Engineer: The target is ferritin, with this sequence: MPVKSLLTSNEKTLLNRAVEAELYASNFYRHLANQCQRLGYFGAQKYFQAEAGHEVEHYQALASFINDRGDVATVPTIEAPEDEITSLRDAIEAAFDTELQLERDYSDWYRRCDSEVTRQFLLQFLEIQRKAVGEFGDLIARLDRAGDDPCGLLLIDKELGE

The starting minibinder is: GDRTVEDLVRYLERNGFELLDRYRRRDKMGDDLYVYTLRGPSRRPIKDARELIKRFLRERGLEDDYVFRIMPSFVYDDPRSIRLPVRPRRR

This is the structural model for those sequences.
Amino acid sequence: MPVKSLLTSNEKTLLNRAVEAELYASNFYRHLANQCQRLGYFGAQKYFQAEAGHEVEHYQALASFINDRGDVATVPTIEAPEDEITSLRDAIEAAFDTELQLERDYSDWYRRCDSEVTRQFLLQFLEIQRKAVGEFGDLIARLDRAGDDPCGLLLIDKELGE
Amino acid sequence: GDRTVEDLVRYLERNGFELLDRYRRRDKMGDDLYVYTLRGPSRRPIKDARELIKRFLRERGLEDDYVFRIMPSFVYDDPRSIRLPVRPRRR
């Protein structure tokens, strides 16, 4: 007999929304990578492809937790990202906005879940989001130093590819 | 905050969107980011919002003065919900 789910109905809903958010974020970063390639920022392209991979790892952690609790993670339809990127700054600011929204979403999910086991699991994502928001904020500060200078922007791009 | 952004949100509300949440935060450079969470009147809230926001800005000659993104919102179990970060464009 299958083990009955240890998640509440509320926790199943919240965690599967987090699954959807991470899969969207992965596709969002794939979209940014494609846009950066068309703009000639090959370092940023590589950087955002790696970020897409990290979001898949987050999805996998969420799905494993749900399944380990005797439930079944869902793989829903994912909205297509349609961000229009016209500069390296646009891409980095879009990433910052996305990570900031995820940070807030995980904070809300942490507060609203029903058990300490689920809260303990979610704490790792709060830390991940804190680091991501900080990193993109630092990149925005670097972009502000470069302004519109093509050489400065290509230097930042090269650093992103390393 | 920004009067144009407040007027934009009211414009969305007059066109069937419902404001669910809003907040302002500063980025690392000290600039304000305004983020709104709204529920649209249809199952295509991103398309609807994009059309309305573009119309609002075009009618006011402000298309180049603001940066906005429209993203799905995942915090609510509602496919009609979106997140809208919006700010004046940096120069």
């Amino acid at each position: 007999m299958p083990v009955k789910s240890l998640l509440t109905s509320n926790e199943k809903t919240l965690l599967n929304r987090a699954v959807e958010a991470e899969l969207y974020a992965s596709n969002f970063y794939r979209h940014l990578a494609n846009q950066c390639q068309r703009l000639g920022y090959f370092g940023a392209q590589k950087y955002f492809q790696a970020e897409a991979g990290h979001e898949v790892e987050h999805y996998q952690a969420l799905a494993s937790f749900i399944n380990d609790r005797g439930d079944v993670a869902t793989v829903p339809t994912i909205e297509a990202p349609e961000d229009e990127i016209t500069s390296l700054r646009d891409a980095i600011e879009a990433a910052f906005d996305t990570e900031l929204q995820l940070e807030r979403d995980y904070s809300d999910w942490y507060r609203r879940c029903d058990s300490e086991v689920t809260r303990q699991f979610l704490l790792q994502f709060l830390e991940i989001q804190r680091k991501a928001v900080g990193e993109f904020g630092d990149l925005i500060a670097r972009l502000d130093r470069a302004g519109d200078d093509p050489c400065g922007l290509l230097l930042i791009d090269k650093e992103l590819g390393e | 905050g920004d009067r144009t952004v407040e007027d934009l949100v009211r414009y969305l509300e007059r066109n069937g969107f419902e404001l669910l949440d809003r907040y302002r935060r500063r980025d690392k450079m000290g600039d304000d980011l305004y983020v709104y969470t709204l529920r649209g009147p249809s199952r295509r809230p991103i398309k609807d919002a994009r059309e309305l926001i573009k119309r609002f800005l075009r009618e006011r000659g402000l298309e180049d003065d603001y940066v906005f993104r429209i993203m799905p919102s995942f915090v609510y179990d509602d496919p009609r919900s979106i997140r809208l970060p919006v700010r004046p464009r940096r120069r």

Analyst: Every structure and outcome here is a computed prediction, not a laboratory measurement.

Engineer: What does K28R do, in a binder loop?

Analyst: Predicted binding is unchanged. Arginine keeps the positive charge and repeats lysine's contacts with the target: a salt bridge to D138, packing against G137 and a hydrogen bond to G134's backbone.

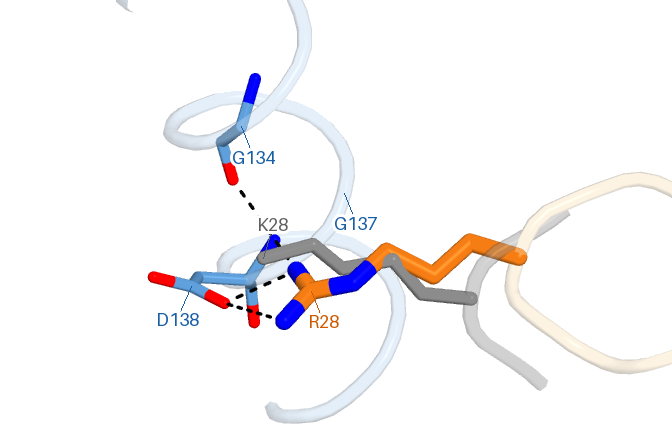
K28R beside target G134, G137 and D138, with the old side chain gray, the new orange and target residues blue. The close-ups each come from a single predicted structure, whose polar contacts are dashed; the text follows the consensus of the predictions, so the two can differ.

Engineer: And R69Q, on the third strand?

Analyst: The modelled interaction holds steady. Glutamine gives up the salt bridge to target D83 and packing against A94 and D97. It still touches target F28 and adds a hydrogen bond to T98, which may compensate.

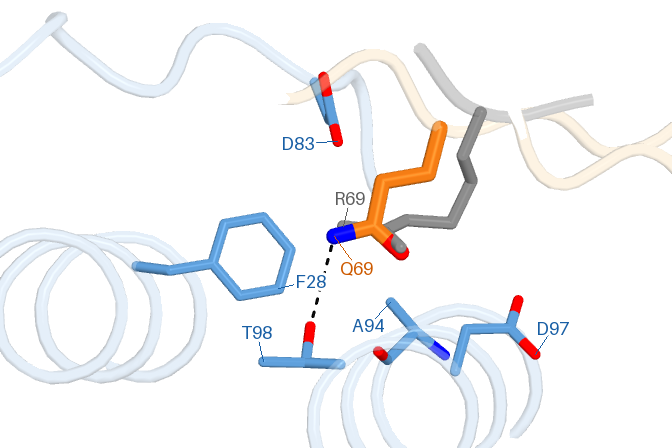
R69Q with target F28, D83, A94, D97 and T98.

Engineer: What about M71A, on the same strand?

Analyst: There is no real predicted change. Methionine rests against target Q101, whereas alanine only grazes target Y24, so the longer side chain seems dispensable here.

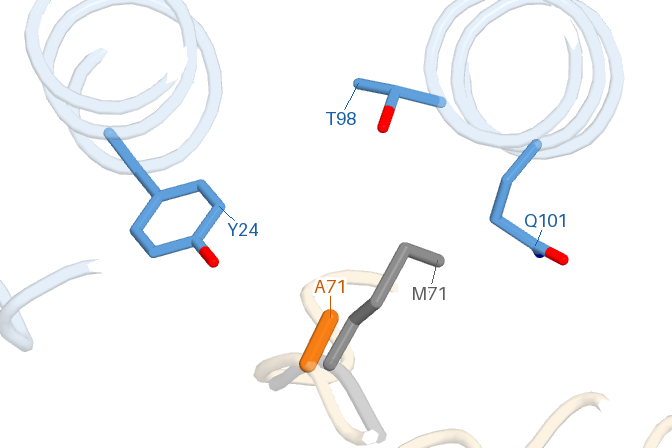
M71A near target Y24, T98 and Q101.

Engineer: How does F74L/R87A fare, in a loop and the fourth strand?

Analyst: It brings a large predicted loss, and the binder cannot be placed reliably. Beforehand, binder F74 nestles among target R17, E20, A21, Y24 and W109, while binder R87 pairs with target E93 and D97. Losing the ring, the charge or both could be responsible.

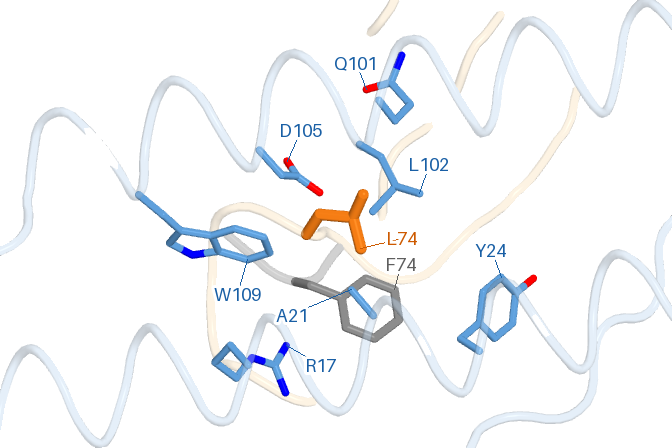
F74L, overlaid on the earlier pose, among target residues including R17, A21, Y24 and W109.

Engineer: And R87M alone?

Analyst: Predicted binding is reduced. Methionine is long but uncharged, so it forfeits both salt bridges and merely brushes target D97. This acidic patch appears to want a positive partner.

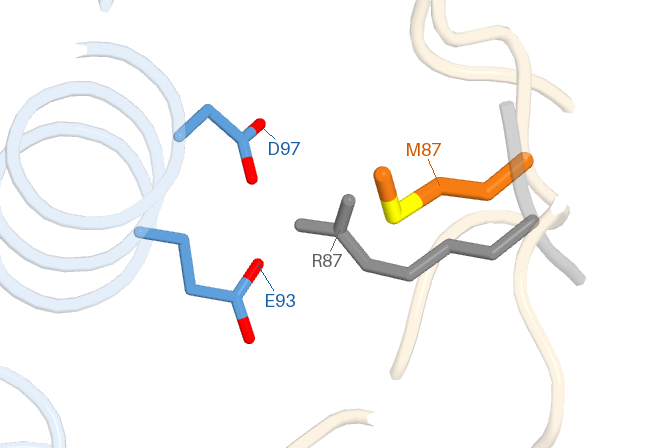
R87M opposite target E93 and D97.

Engineer: What happens with M71R/F74L?

Analyst: The modelled interaction gets much weaker, again with no dependable placement. Both such steps share F74L, suggesting that leucine cannot replace the broad aromatic ring. That swap never appears alone, though, and a charge at binder position 71 could also hurt.

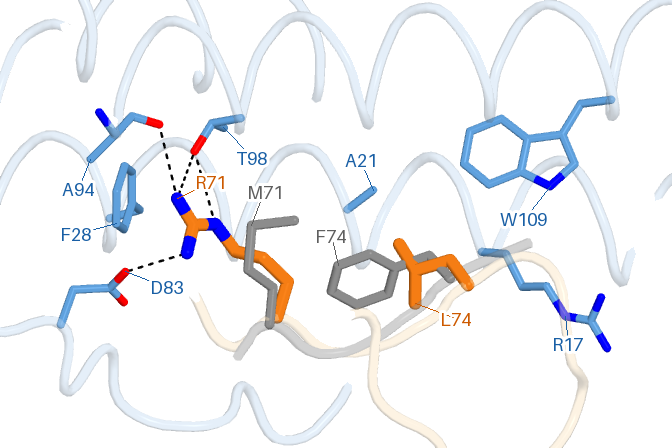
M71R/F74L with target R17, A21, F28, D83, A94, T98 and W109.

Engineer: What about Y23W, on the first strand?

Analyst: Predicted binding is improved, making this the working design. Tryptophan loses tyrosine's hydrogen bond to target Q101 but lies against L100 as well as R104. The extra nonpolar contact probably outweighs that bond.

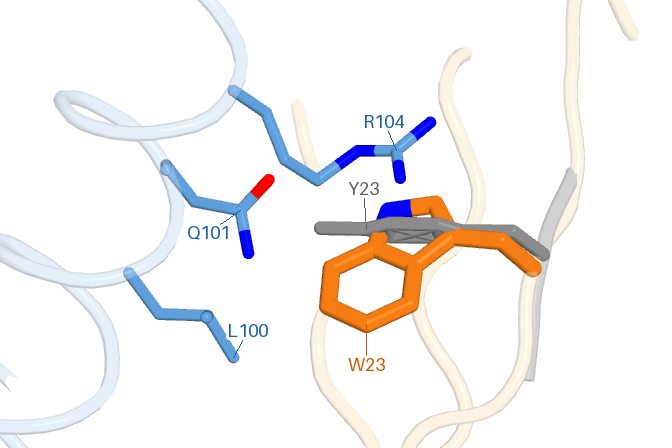
Y23W beside target L100, Q101 and R104.

Engineer: And R25Y, further along that strand?

Analyst: That gives a predicted gain and joins Y23W in the working design. The salt bridge to target E103 goes, while tyrosine keeps the contact with L100 and adds F96. A ring seems to suit this hydrophobic stretch of target helix.

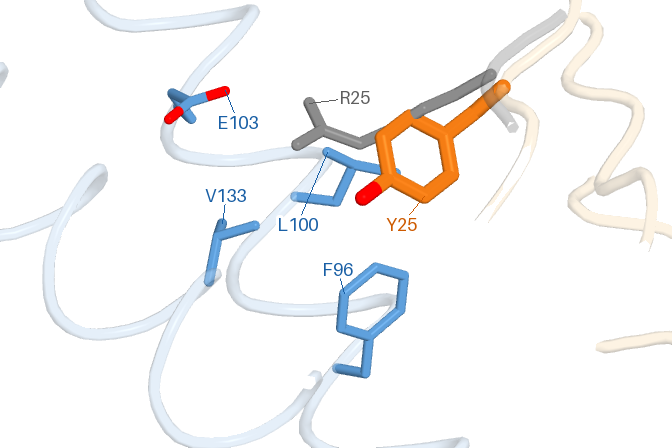
R25Y with target F96, L100, E103 and V133.

Engineer: How do the loop swaps D78E/R90Q compare?

Analyst: Predicted binding stays level, so neither is kept. Binder E78 makes a backbone hydrogen bond to target R17, but binder F74 loses its own. Binder Q90 removes a positive charge near target R89, yet finds no lasting partner.

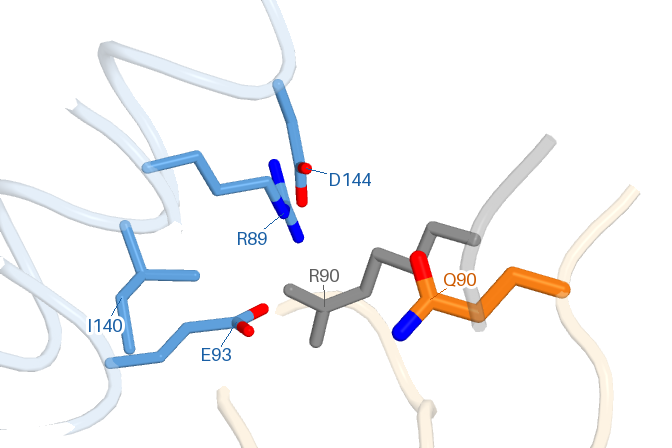
R90Q with target R89, E93, I140 and D144.

Engineer: What does R87N do?

Analyst: Predicted binding is sharply reduced. Short, neutral asparagine loses the packing against target E93 and the salt bridges to E93 and D97. Together with methionine's result, this suggests that the position needs charge, and perhaps reach too.

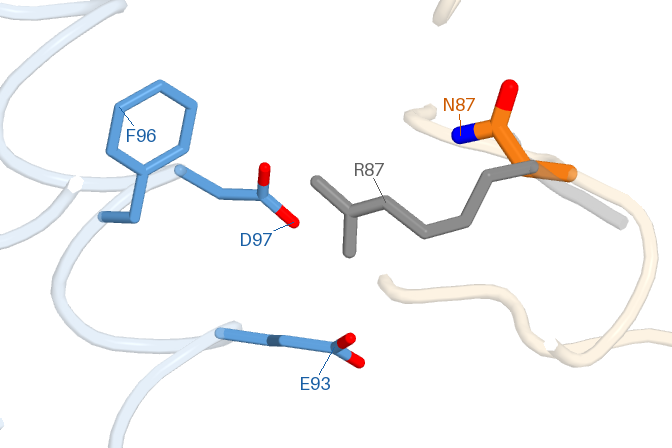
R87N near target E93, F96 and D97.

Engineer: And R69A?

Analyst: The modelled interaction gets weaker. In the working design, this arginine forms salt bridges to target D90 and D97, bonds to D90's backbone and lies against E93 and A94. Alanine only skims target D83. Since glutamine is tolerated in the starting design, a longer polar side chain may matter more than charge.

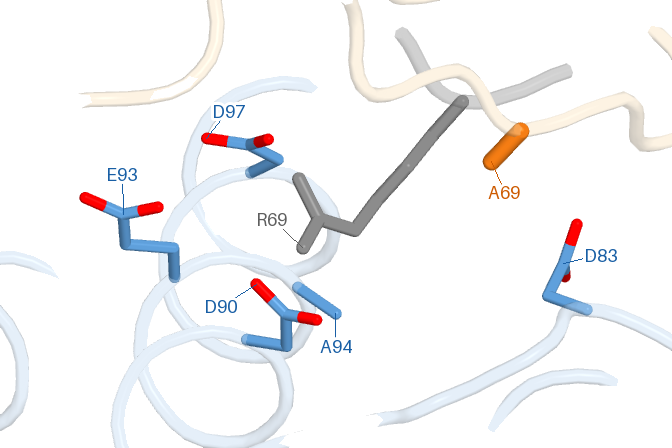
R69A among target D83, D90, E93, A94 and D97.

Engineer: What about R80Y, in a loop?

Analyst: It leaves predicted binding unchanged. Neither side chain keeps in contact with the target, which probably explains the indifference.

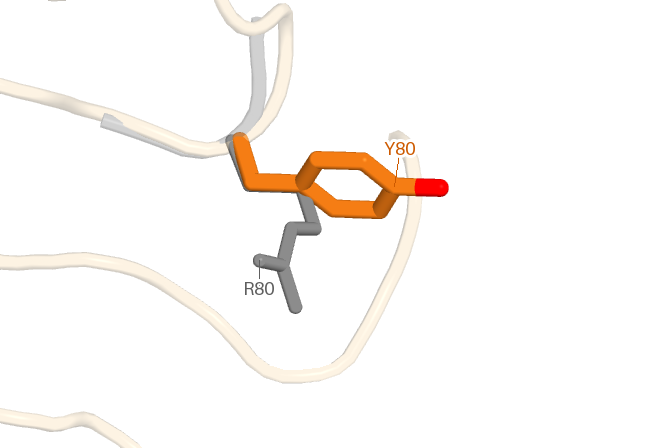
R80Y, with no target residue close enough to draw.

Engineer: How does W23F/D31N fare, on the first and second strands?

Analyst: The modelled interaction gets stronger, and both swaps enter the working design. Phenylalanine retains the packing against target L100 and R104. Binder N31 gains a hydrogen bond to target D144, where aspartate has no stable contact. A neutral amide plausibly suits that acidic neighbor, but this step cannot divide the credit.

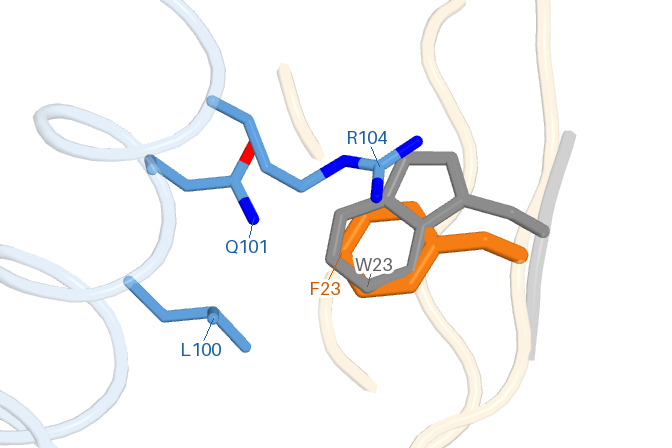
W23F beside target L100, Q101 and R104.

Engineer: And Y25Q/R89H, on the first strand and the binder's tail?

Analyst: The predicted loss is large. Glutamine touches target L100 but gives up the ring's contact with F96. Histidine drops binder R89's salt bridge to target E93, though it also relieves the like-charge pairing with the target's own R89. Either swap could be to blame.

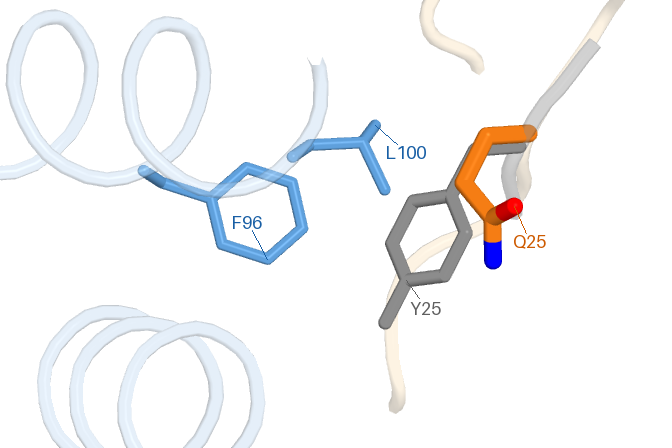
Y25Q near target F96 and L100.

Engineer: What does L33D do, on the second strand?

Analyst: Predicted binding is reduced. Leucine sits against target F96, while aspartate makes no lasting contact, probably because a charge is unwelcome beside that ring. Binder N31 also loses its bond to target D144.

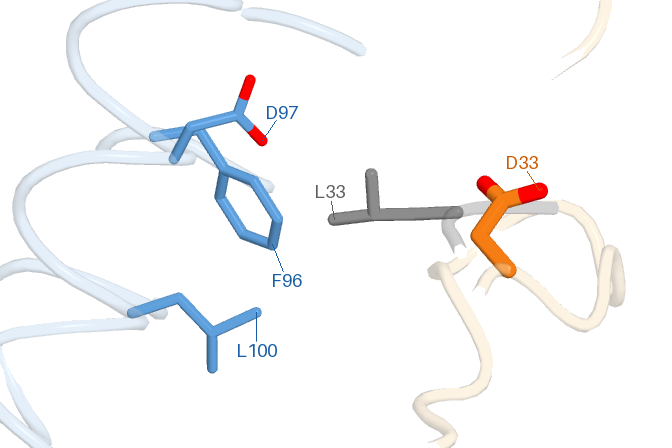
L33D with target F96, D97 and L100.

Engineer: What about D27E/R91I, on the first strand and the tail?

Analyst: The modelled interaction becomes far weaker. Binder D27 lies near the like-charged target D144, and its replacement hardly reaches target I140. Binder position 91 goes from no stable contact to grazing target D148. These local changes do not explain the loss. Elsewhere, bonds to target D144, D90 and W109 disappear, which may reflect a shifted fit.

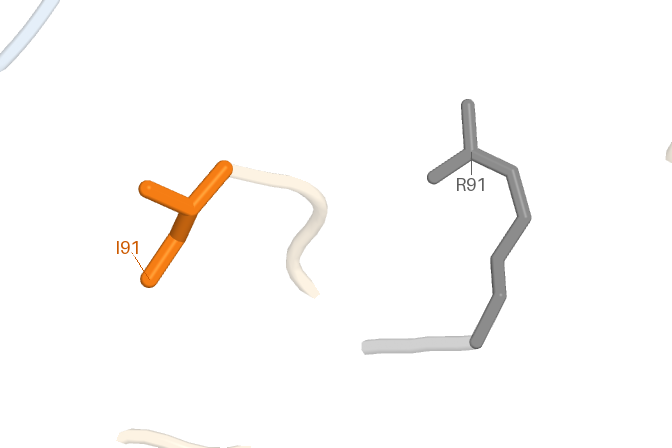
R91I, with the old binder overlaid on the new pose and no target residue close enough to draw.

Engineer: Which design comes out best overall?

Analyst: The one carrying Y23F/R25Y/D31N, whose predicted binding is greatly improved over the start: GDRTVEDLVRYLERNGFELLDRFRYRDKMGNDLYVYTLRGPSRRPIKDARELIKRFLRERGLEDDYVFRIMPSFVYDDPRSIRLPVRPRRR

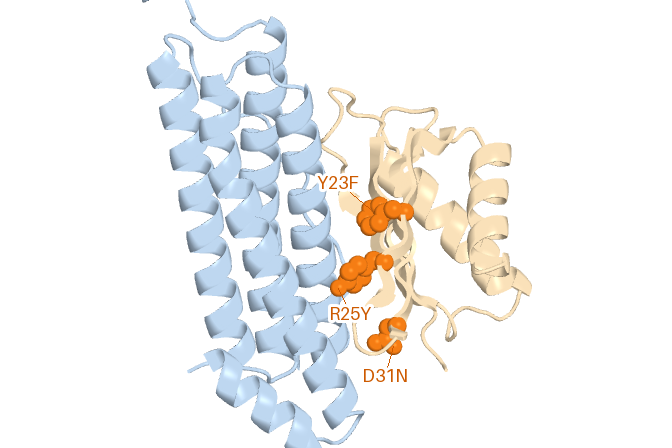
The final complex, with ferritin pale blue, the binder pale orange and the Y23F/R25Y/D31N side chains as orange spheres.

Engineer: So what does this target want from a binder?

Analyst: The predictions favor nonpolar cover for target F96 and L100, from aromatic rings at binder positions 23 and 25 and leucine at 33. Facing the acidic target residues D90, E93 and D97, they favor arginine at binder 87 and a long polar side chain at 69. Binder F74, against target Y24 and W109, and binder N31, beside target D144, also look worth keeping, though their evidence comes only from paired swaps.

The predictions argue against neutralizing binder 87, trimming 69 to alanine or putting an acid at 33. They also disfavor Y25Q/R89H, D27E/R91I and both pairs containing F74L.